# Side-chain choices in a minibinder for a cyclophilin-like domain

The target is a cyclophilin-like domain-containing protein from Alphaproteobacteria. Its binding site is formed by strands and adjoining loops, and is rich in aromatic, histidine and proline rings.

Target sequence: MGSAGCGRAEPSDTPAKADATPPDVGKNRRPTVSTIEIVSGDRRWTARIDDTPAARDFLAQLPLKLTLKDFGGNEKIADLPRRLTREGAPDAITPRAGDVAFYAPWGNLAIFYGHGHHSPGLVPLGRIEGDVSALAGGRPVTVSIDRAATGG

Starting minibinder, 92 residues: DINEIFFKAAKEEGFKVIGAKMAEDKAKGESRFIFVVETPNGKELTVVLTITQNSLILKRGNLRFQLPRDSSEEEIYEFFKSYLKALRILNQ

Predicted complex (target, then binder):
Amino acid sequence: MGSAGCGRAEPSDTPAKADATPPDVGKNRRPTVSTIEIVSGDRRWTARIDDTPAARDFLAQLPLKLTLKDFGGNEKIADLPRRLTREGAPDAITPRAGDVAFYAPWGNLAIFYGHGHHSPGLVPLGRIEGDVSALAGGRPVTVSIDRAATGG
Amino acid sequence: DINEIFFKAAKEEGFKVIGAKMAEDKAKGESRFIFVVETPNGKELTVVLTITQNSLILKRGNLRFQLPRDSSEEEIYEFFKSYLKALRILNQ
Repeated sequence: MGSAGCGRAEPSDTPAKADATPPDVGKNRRPTVSTIEIVSGDRRWTARIDDTPAARDFLAQLPLKLTLKDFGGNEKIADLPRRLTREGAPDAITPRAGDVAFYAPWGNLAIFYGHGHHSPGLVPLGRIEGDVSALAGGRPVTVSIDRAATGG
Repeated sequence: DINEIFFKAAKEEGFKVIGAKMAEDKAKGESRFIFVVETPNGKELTVVLTITQNSLILKRGNLRFQLPRDSSEEEIYEFFKSYLKALRILNQ
């Protein structure tokens, strides 16, 4: 039998520190992973969204209904109602299939289903979890985008 | 890499490249590179490079520069610089 000692908090006059133990410590001051859902008819994509200033600006605009149009044969795009901050964003990224990003010069959301080139002005926001092949093709896709429950 | 040649030419001519996108048209064998640049006085301009099967084309209004597609990297660099110089003069 290896358990040692008293596991109880000591009875002091003020158990205020125990009261400050937050049940959701993961959401307070540390990076928080947010999840969004992108829905078009029967199709649903779930994306993990970064905890960056740009990503928080994006989440603050949800819910959105957007018509995503093909661009370049590797991404779907739609304008966002408000531009996002570039605070702390890298100058450029090279996007991959699944990336969710904001293209600052045009003010559009970009969802990649293929490989892209090194792109100044492309601000990372997150990634779709799972297969993005249904986004390929030239047809526009009308989507509803909203936050999902954190962790859910 | 065409982007890197353009970035180098833009820097030499005092421009900042603040956006770049590429679109392909596989049926025509053509590509477009769409750069967003900032002039030294902070003006934002779009530069569209069209690469056809035979040519590199930079065009804006009446300003048109063209170069054979199989030109050397040095020729392409000078082509970009010349266009950017003209663009700067026209948009002082």

The binder's first strand lies across the site. The backbone of binder A20 hydrogen-bonds to target Y103 and P120, while binder K21, M22 and A23 supply side-chain contacts. The second strand faces target P105 and W106, and the first helix reaches target P120.

All structures and effects on binding described here are computed, not measured. Each step mutates the running best, the most favorable binder so far, which at first is the starting design.

## The first and second strands

Step 1 mutates V to W at position 36, where the second-strand valine rests against target P105. Placed in the running best, this mutation seems from the prediction to be strongly unfavorable to binding, and it is dropped. No reliable bound arrangement emerges. The likely reason is that the large indole ring cannot fit a space suited to valine.

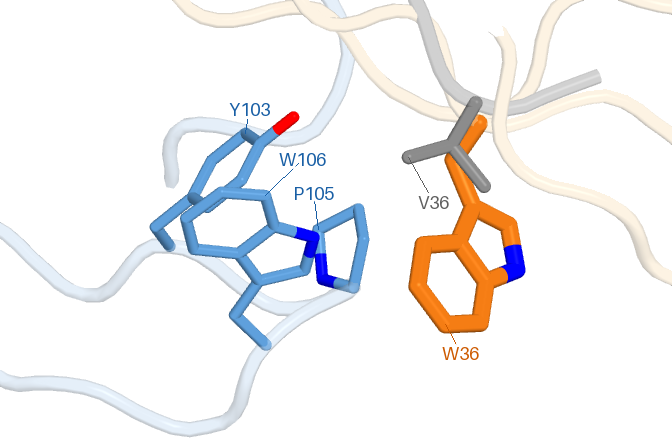
V to W at position 36 beside target Y103, P105 and W106, with the old side chain gray, the new one orange and target residues blue. Throughout, dashed lines are the polar contacts of just the one model drawn; the text follows the consensus of the predictions, so the two can differ.

Step 2 mutates V to I at position 17, a first-strand residue that only grazes target P120. The predicted change in binding is a large decrease, so valine stays. The variant cannot be placed on the target with confidence. Isoleucine adds just one methylene group, and the faint original contact does not explain so large an effect.

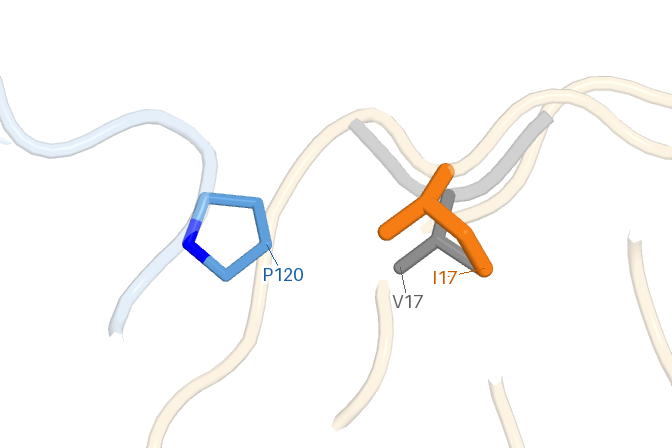
V to I at position 17 near target P120, with the variant laid onto the earlier pose.

Step 3 combines K to V at position 21 with V to Y at position 36. Binder K21 lies against target F71, Y103 and W106 and forms a salt bridge with target E75, while binder V36 meets target P105. With this pair, the binder is predicted to hold the target much more loosely, and neither mutation is kept. Its placement is uncertain. Valine lacks the reach and charge of lysine, and tyrosine may crowd the proline, but the two effects cannot be separated.

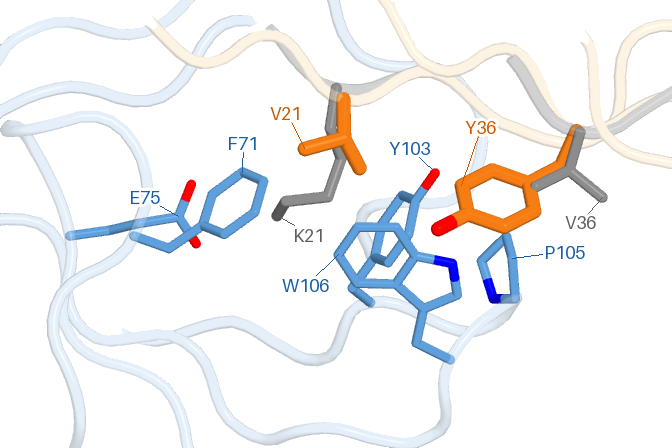
K to V at position 21 and V to Y at position 36, overlaid on the earlier pose with target F71, E75, Y103, P105 and W106.

Step 4 makes K to W at position 21 and I to F at position 34, on the second strand. Both original side chains touch target W106. In the running best, these mutations appear highly unfavorable to predicted binding and are set aside. No dependable complex is obtained. Two added rings may overfill an already aromatic patch, and tryptophan cannot replace the salt bridge.

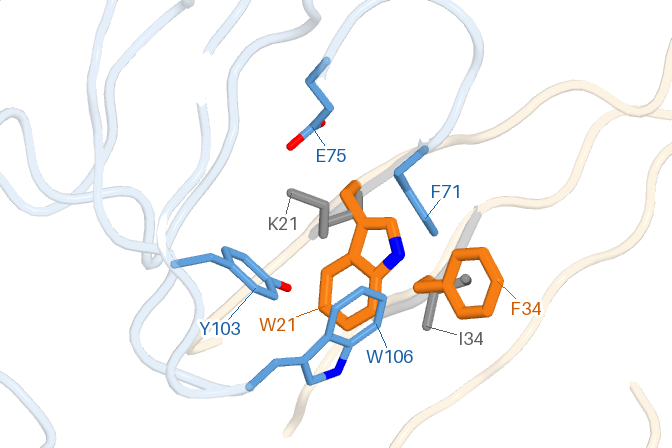
K to W at position 21 and I to F at position 34, overlaid on the earlier pose with target F71, E75, Y103 and W106.

Step 5 pairs G to V at position 19 with K to Y at position 21. The first-strand glycine lightly touches target Y103, P105 and P120, near the lysine's aromatic patch. The computed effect is a steep fall in binding, leaving the running best unchanged. The new contacts are unresolved. Added bulk at position 19, lost charge at position 21, or both could be responsible.

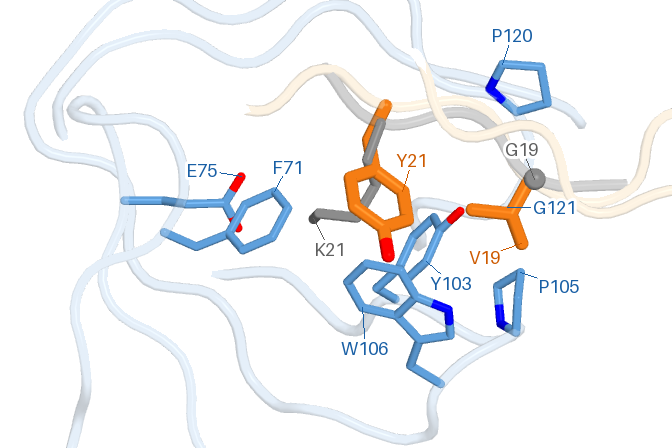
G to V at position 19 and K to Y at position 21, overlaid on the earlier pose with target residues including E75, Y103, P105 and P120.

Step 6 makes G to L at position 19, K to V at position 21 and V to F at position 36. Between them, the old residues contact target F71, E75, Y103, P105, W106 and P120. This binder is expected to bind far more loosely and is discarded. It has no trustworthy docking position. Extra hydrophobicity probably cannot compensate for mismatched shape or charge.

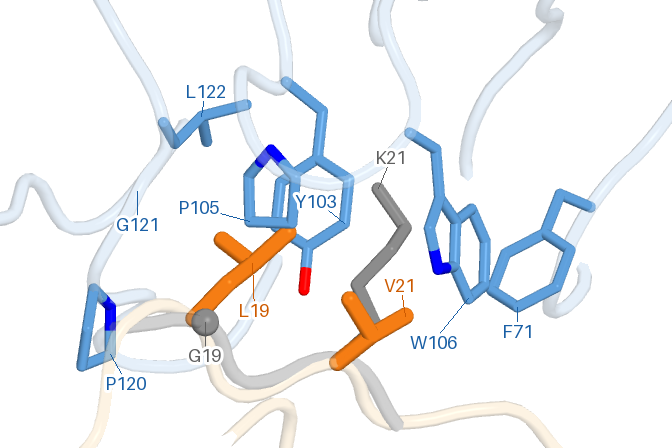
K to V at position 21 and G to L at position 19, overlaid on the earlier pose with target residues including F71, Y103, W106 and P120.

Step 7 mutates M to F at position 22, where the first-strand methionine leans on target H117. In the running best, the mutation seems favorable to predicted binding, and it is carried forward. Binder F22 contacts the same histidine. Nearby, binder A20 gains a backbone hydrogen bond to target S119 but loses its packing against target P120. A rigid, flat ring may suit the histidine better than a flexible chain does.

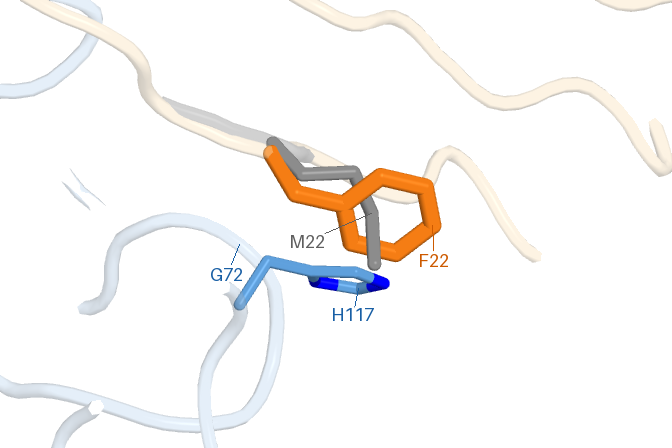
M to F at position 22 beside target G72 and H117, with the old binder laid onto the new pose.

Step 8 makes G to V at position 19 alone, replacing the glycine that skims target Y103, P105 and P120. The modelled change in binding is a large decrease, so glycine remains. The complex is no longer well defined. The strand probably passes too close to the target here to admit a branched side chain, which could disturb the neighboring backbone hydrogen bonds.

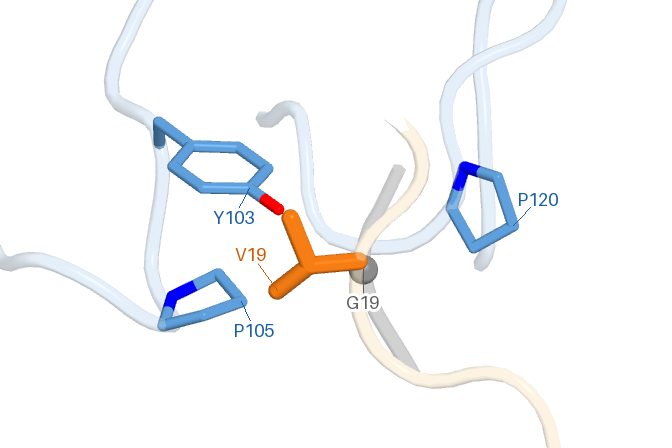
G to V at position 19, overlaid on the earlier pose with target Y103, P105 and P120.

Step 9 mutates I to E at position 18, a first-strand residue in marginal contact with target P105, P120 and G121. With glutamate, the binder is predicted to bind more loosely, and the mutation is dropped. Binder E18 forms a salt bridge with target K69 and a backbone hydrogen bond to target W106, and the binder shifts on the site. That displacement may cost more than the new polar contacts return.

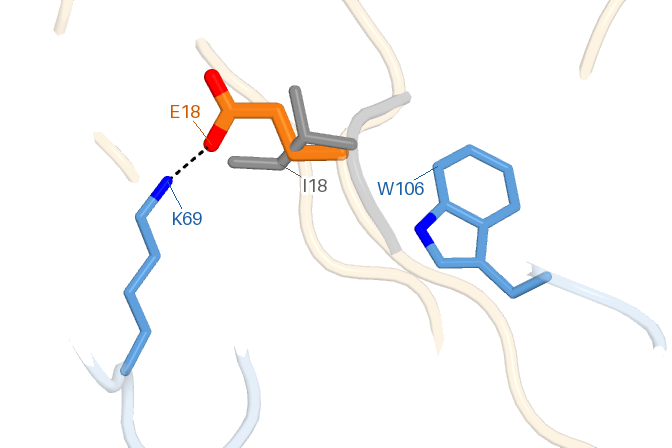
I to E at position 18 beside target K69 and W106, with the old binder laid onto the new pose.

## The first helix and the rim of the interface

Step 10 makes E to Y at position 4 and A to V at position 9, both in the first helix. The glutamate just reaches target H118, and the alanine has no stable target contact. Placed in the running best, the pair appears favorable to computed binding, and both are kept. Binder Y4 now lies against target H118, binder V9 still lacks a lasting contact, and binder A20 regains its packing on target P120. Contact between the tyrosine and histidine rings is a plausible cause, although this step does not isolate it.

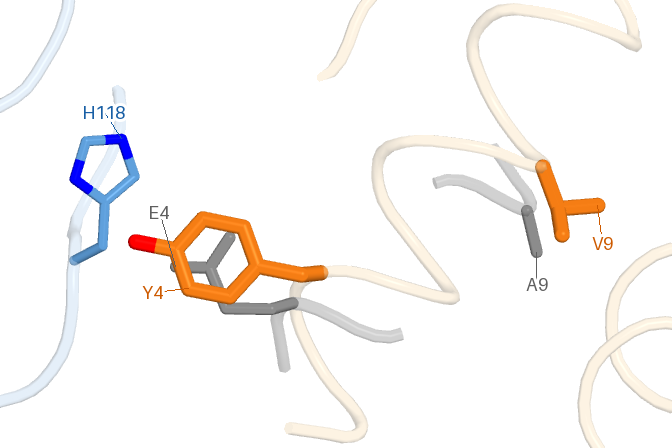
E to Y at position 4 and A to V at position 9, shown with target H118.

Step 11 makes D to E at position 1, I to L at position 18 and T to E at position 46. Binder D1, in a loop, and T46, on the third strand, have no persistent target contacts, while I18 brushes target P105, P120 and G121. The predicted change in binding is an increase, and all three enter the running best. Binder E1 grazes target H117, binder L18 keeps the same light contacts, and binder E46 hydrogen-bonds to target W106. Glutamate reaches farther than threonine and can accept a hydrogen bond from an indole NH. That may help, but the gain belongs to the group.

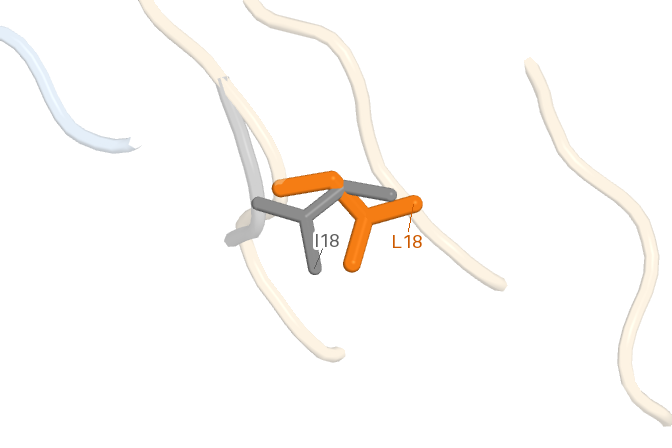
I to L at position 18, with no target residue close enough to be drawn.

Step 12 makes N to F at position 3 and Y to L at position 4. The helix asparagine lightly touches target H117 and H118, and the tyrosine rests on the latter. So mutated, the binder is expected to hold the target more loosely, and neither mutation is retained. Binder F3 packs against target H117, but binder L4 has no steady partner. The contact gained seemingly fails to repay the one lost, though replacing asparagine may carry its own cost.

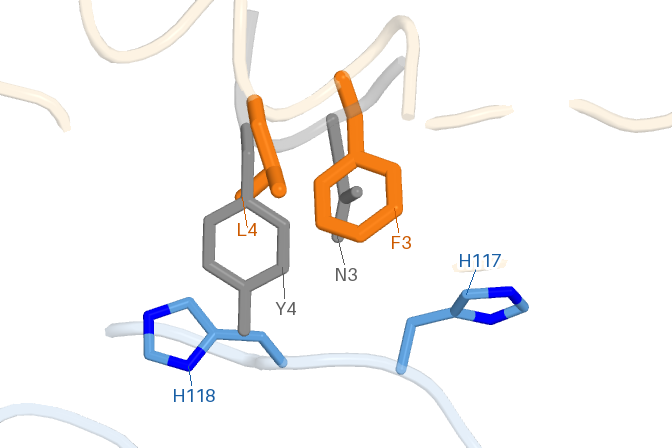
N to F at position 3 and Y to L at position 4, shown with target H117 and H118.

Step 13 mutates Y to H at position 4, exchanging the ring that meets target H118. In the running best, this mutation seems to matter little for predicted binding, and tyrosine stays. Binder H4 preserves the contact. This suggests that a flat ring is the useful feature, and that the tyrosine hydroxyl is dispensable.

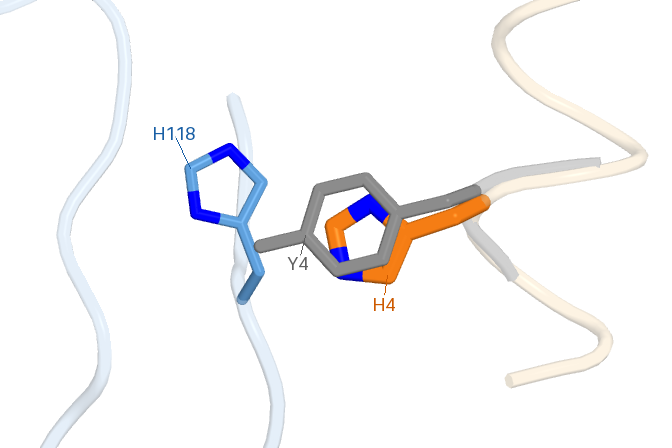
Y to H at position 4 beside target H118.

Step 14 mutates N to R at position 3, at the fringe of target H117 and H118. The computed change in binding is a large decrease, so asparagine is retained. Binder R3 lies against target H117, a contact that does not explain the loss. Both larger residues tried here reach that histidine, yet neither appears in an improved variant.

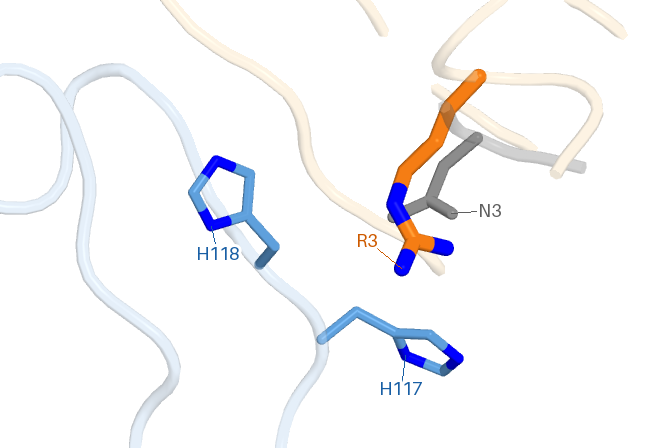
N to R at position 3 beside target H117 and H118.

## The sheet and its neighboring helix

Step 15 makes K to F at position 21, E to Q at position 24 and F to N at position 33. The lysine joins the target's aromatic patch and E75. Binder E24 shares a backbone hydrogen bond with target G72, and binder F33, on the second strand, touches target H117. This variant is predicted to bind much more loosely and is set aside. Its position on the target is unresolved. Losing the salt bridge and the ring at position 33 could both contribute, whereas glutamine could in principle keep the backbone bond.

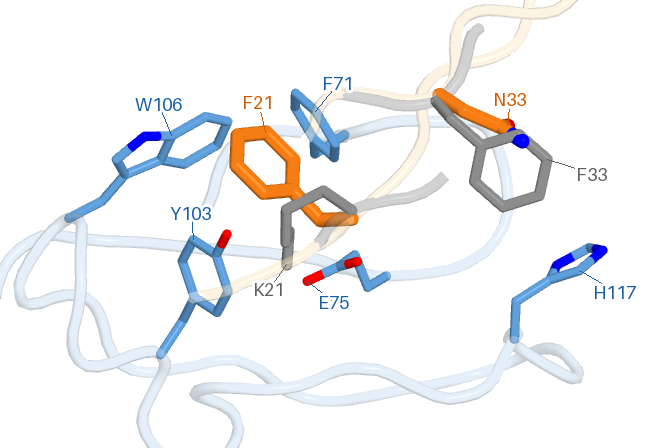
K to F at position 21 and F to N at position 33, overlaid on the earlier pose with target F71, E75, Y103, W106 and H117.

Step 16 makes F to W at position 7, V to A at position 17 and F to N at position 33. In the running best, helix residue F7 rests on target H118 and P120, binder V17 on target P120, and binder F33 on target H117. Together the mutations appear unfavorable to modelled binding, and they are dropped. Binder W7 and A17 pack only against the proline, and binder N33 makes no lasting contact. Binder Y4 also loses target H118, while binder A20 loses its bond to target S119 and its packing on target P120. These scattered losses suggest that helix and sheet seat less snugly, though no single mutation can be blamed.

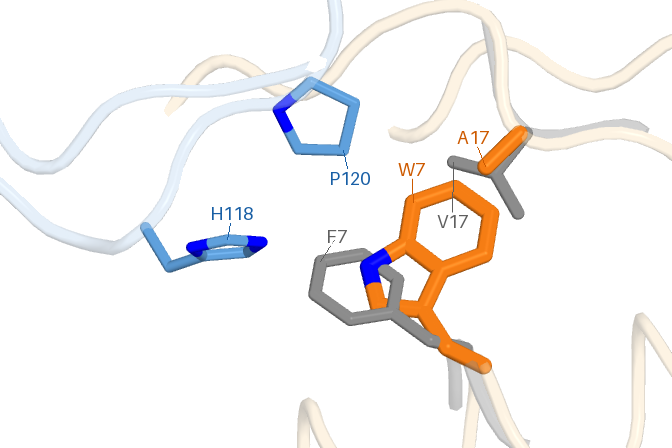
F to W at position 7 and V to A at position 17, shown with target H118 and P120.

## The interface as a whole

The best design overall comes from step 11 and is predicted to bind far better than the start. It carries E1, Y4, V9, L18, F22 and E46.

Final sequence: EINYIFFKVAKEEGFKVLGAKFAEDKAKGESRFIFVVETPNGKELEVVLTITQNSLILKRGNLRFQLPRDSSEEEIYEFFKSYLKALRILNQ

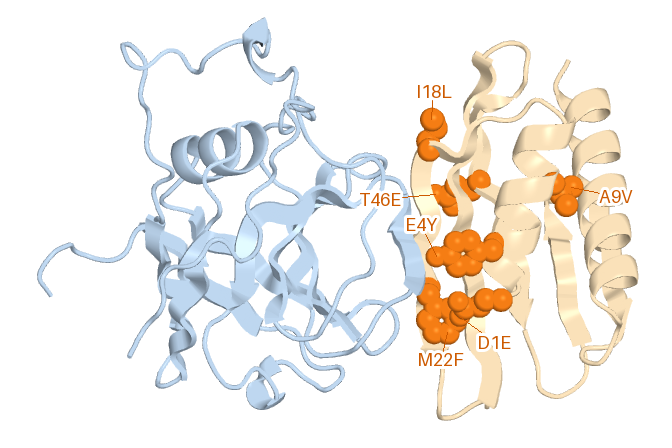
The whole final complex, with the target pale blue, the binder pale orange and side chains that differ from the start as orange spheres.

The predictions favor a first strand held close to the target by backbone hydrogen bonds, from binder A20 to target Y103, S119 and P120, and from binder E24 to target G72. They favor glycine at position 19 and lysine at position 21, whose hydrocarbon stem meets target F71, Y103 and W106 while its charge pairs with target E75. Every variant lacking that lysine fares far worse, although each also carries other mutations.

Around this strand, the predictions favor rings against the target's histidines: binder F22 and F33 at target H117, and binder F7 with tyrosine or histidine at position 4 at target H118. Aliphatic side chains complete the packing, with binder V17 on target P120, binder A23 on target F71, binder I34 on target W106 and binder V36 on target P105. Binder E46 adds a hydrogen bond to target W106.

They disfavor added bulk at binder positions 17, 19 and 36, glutamate at position 18 and arginine at position 3. A new contact does not by itself improve predicted binding, and it seems most useful when the existing fit is preserved.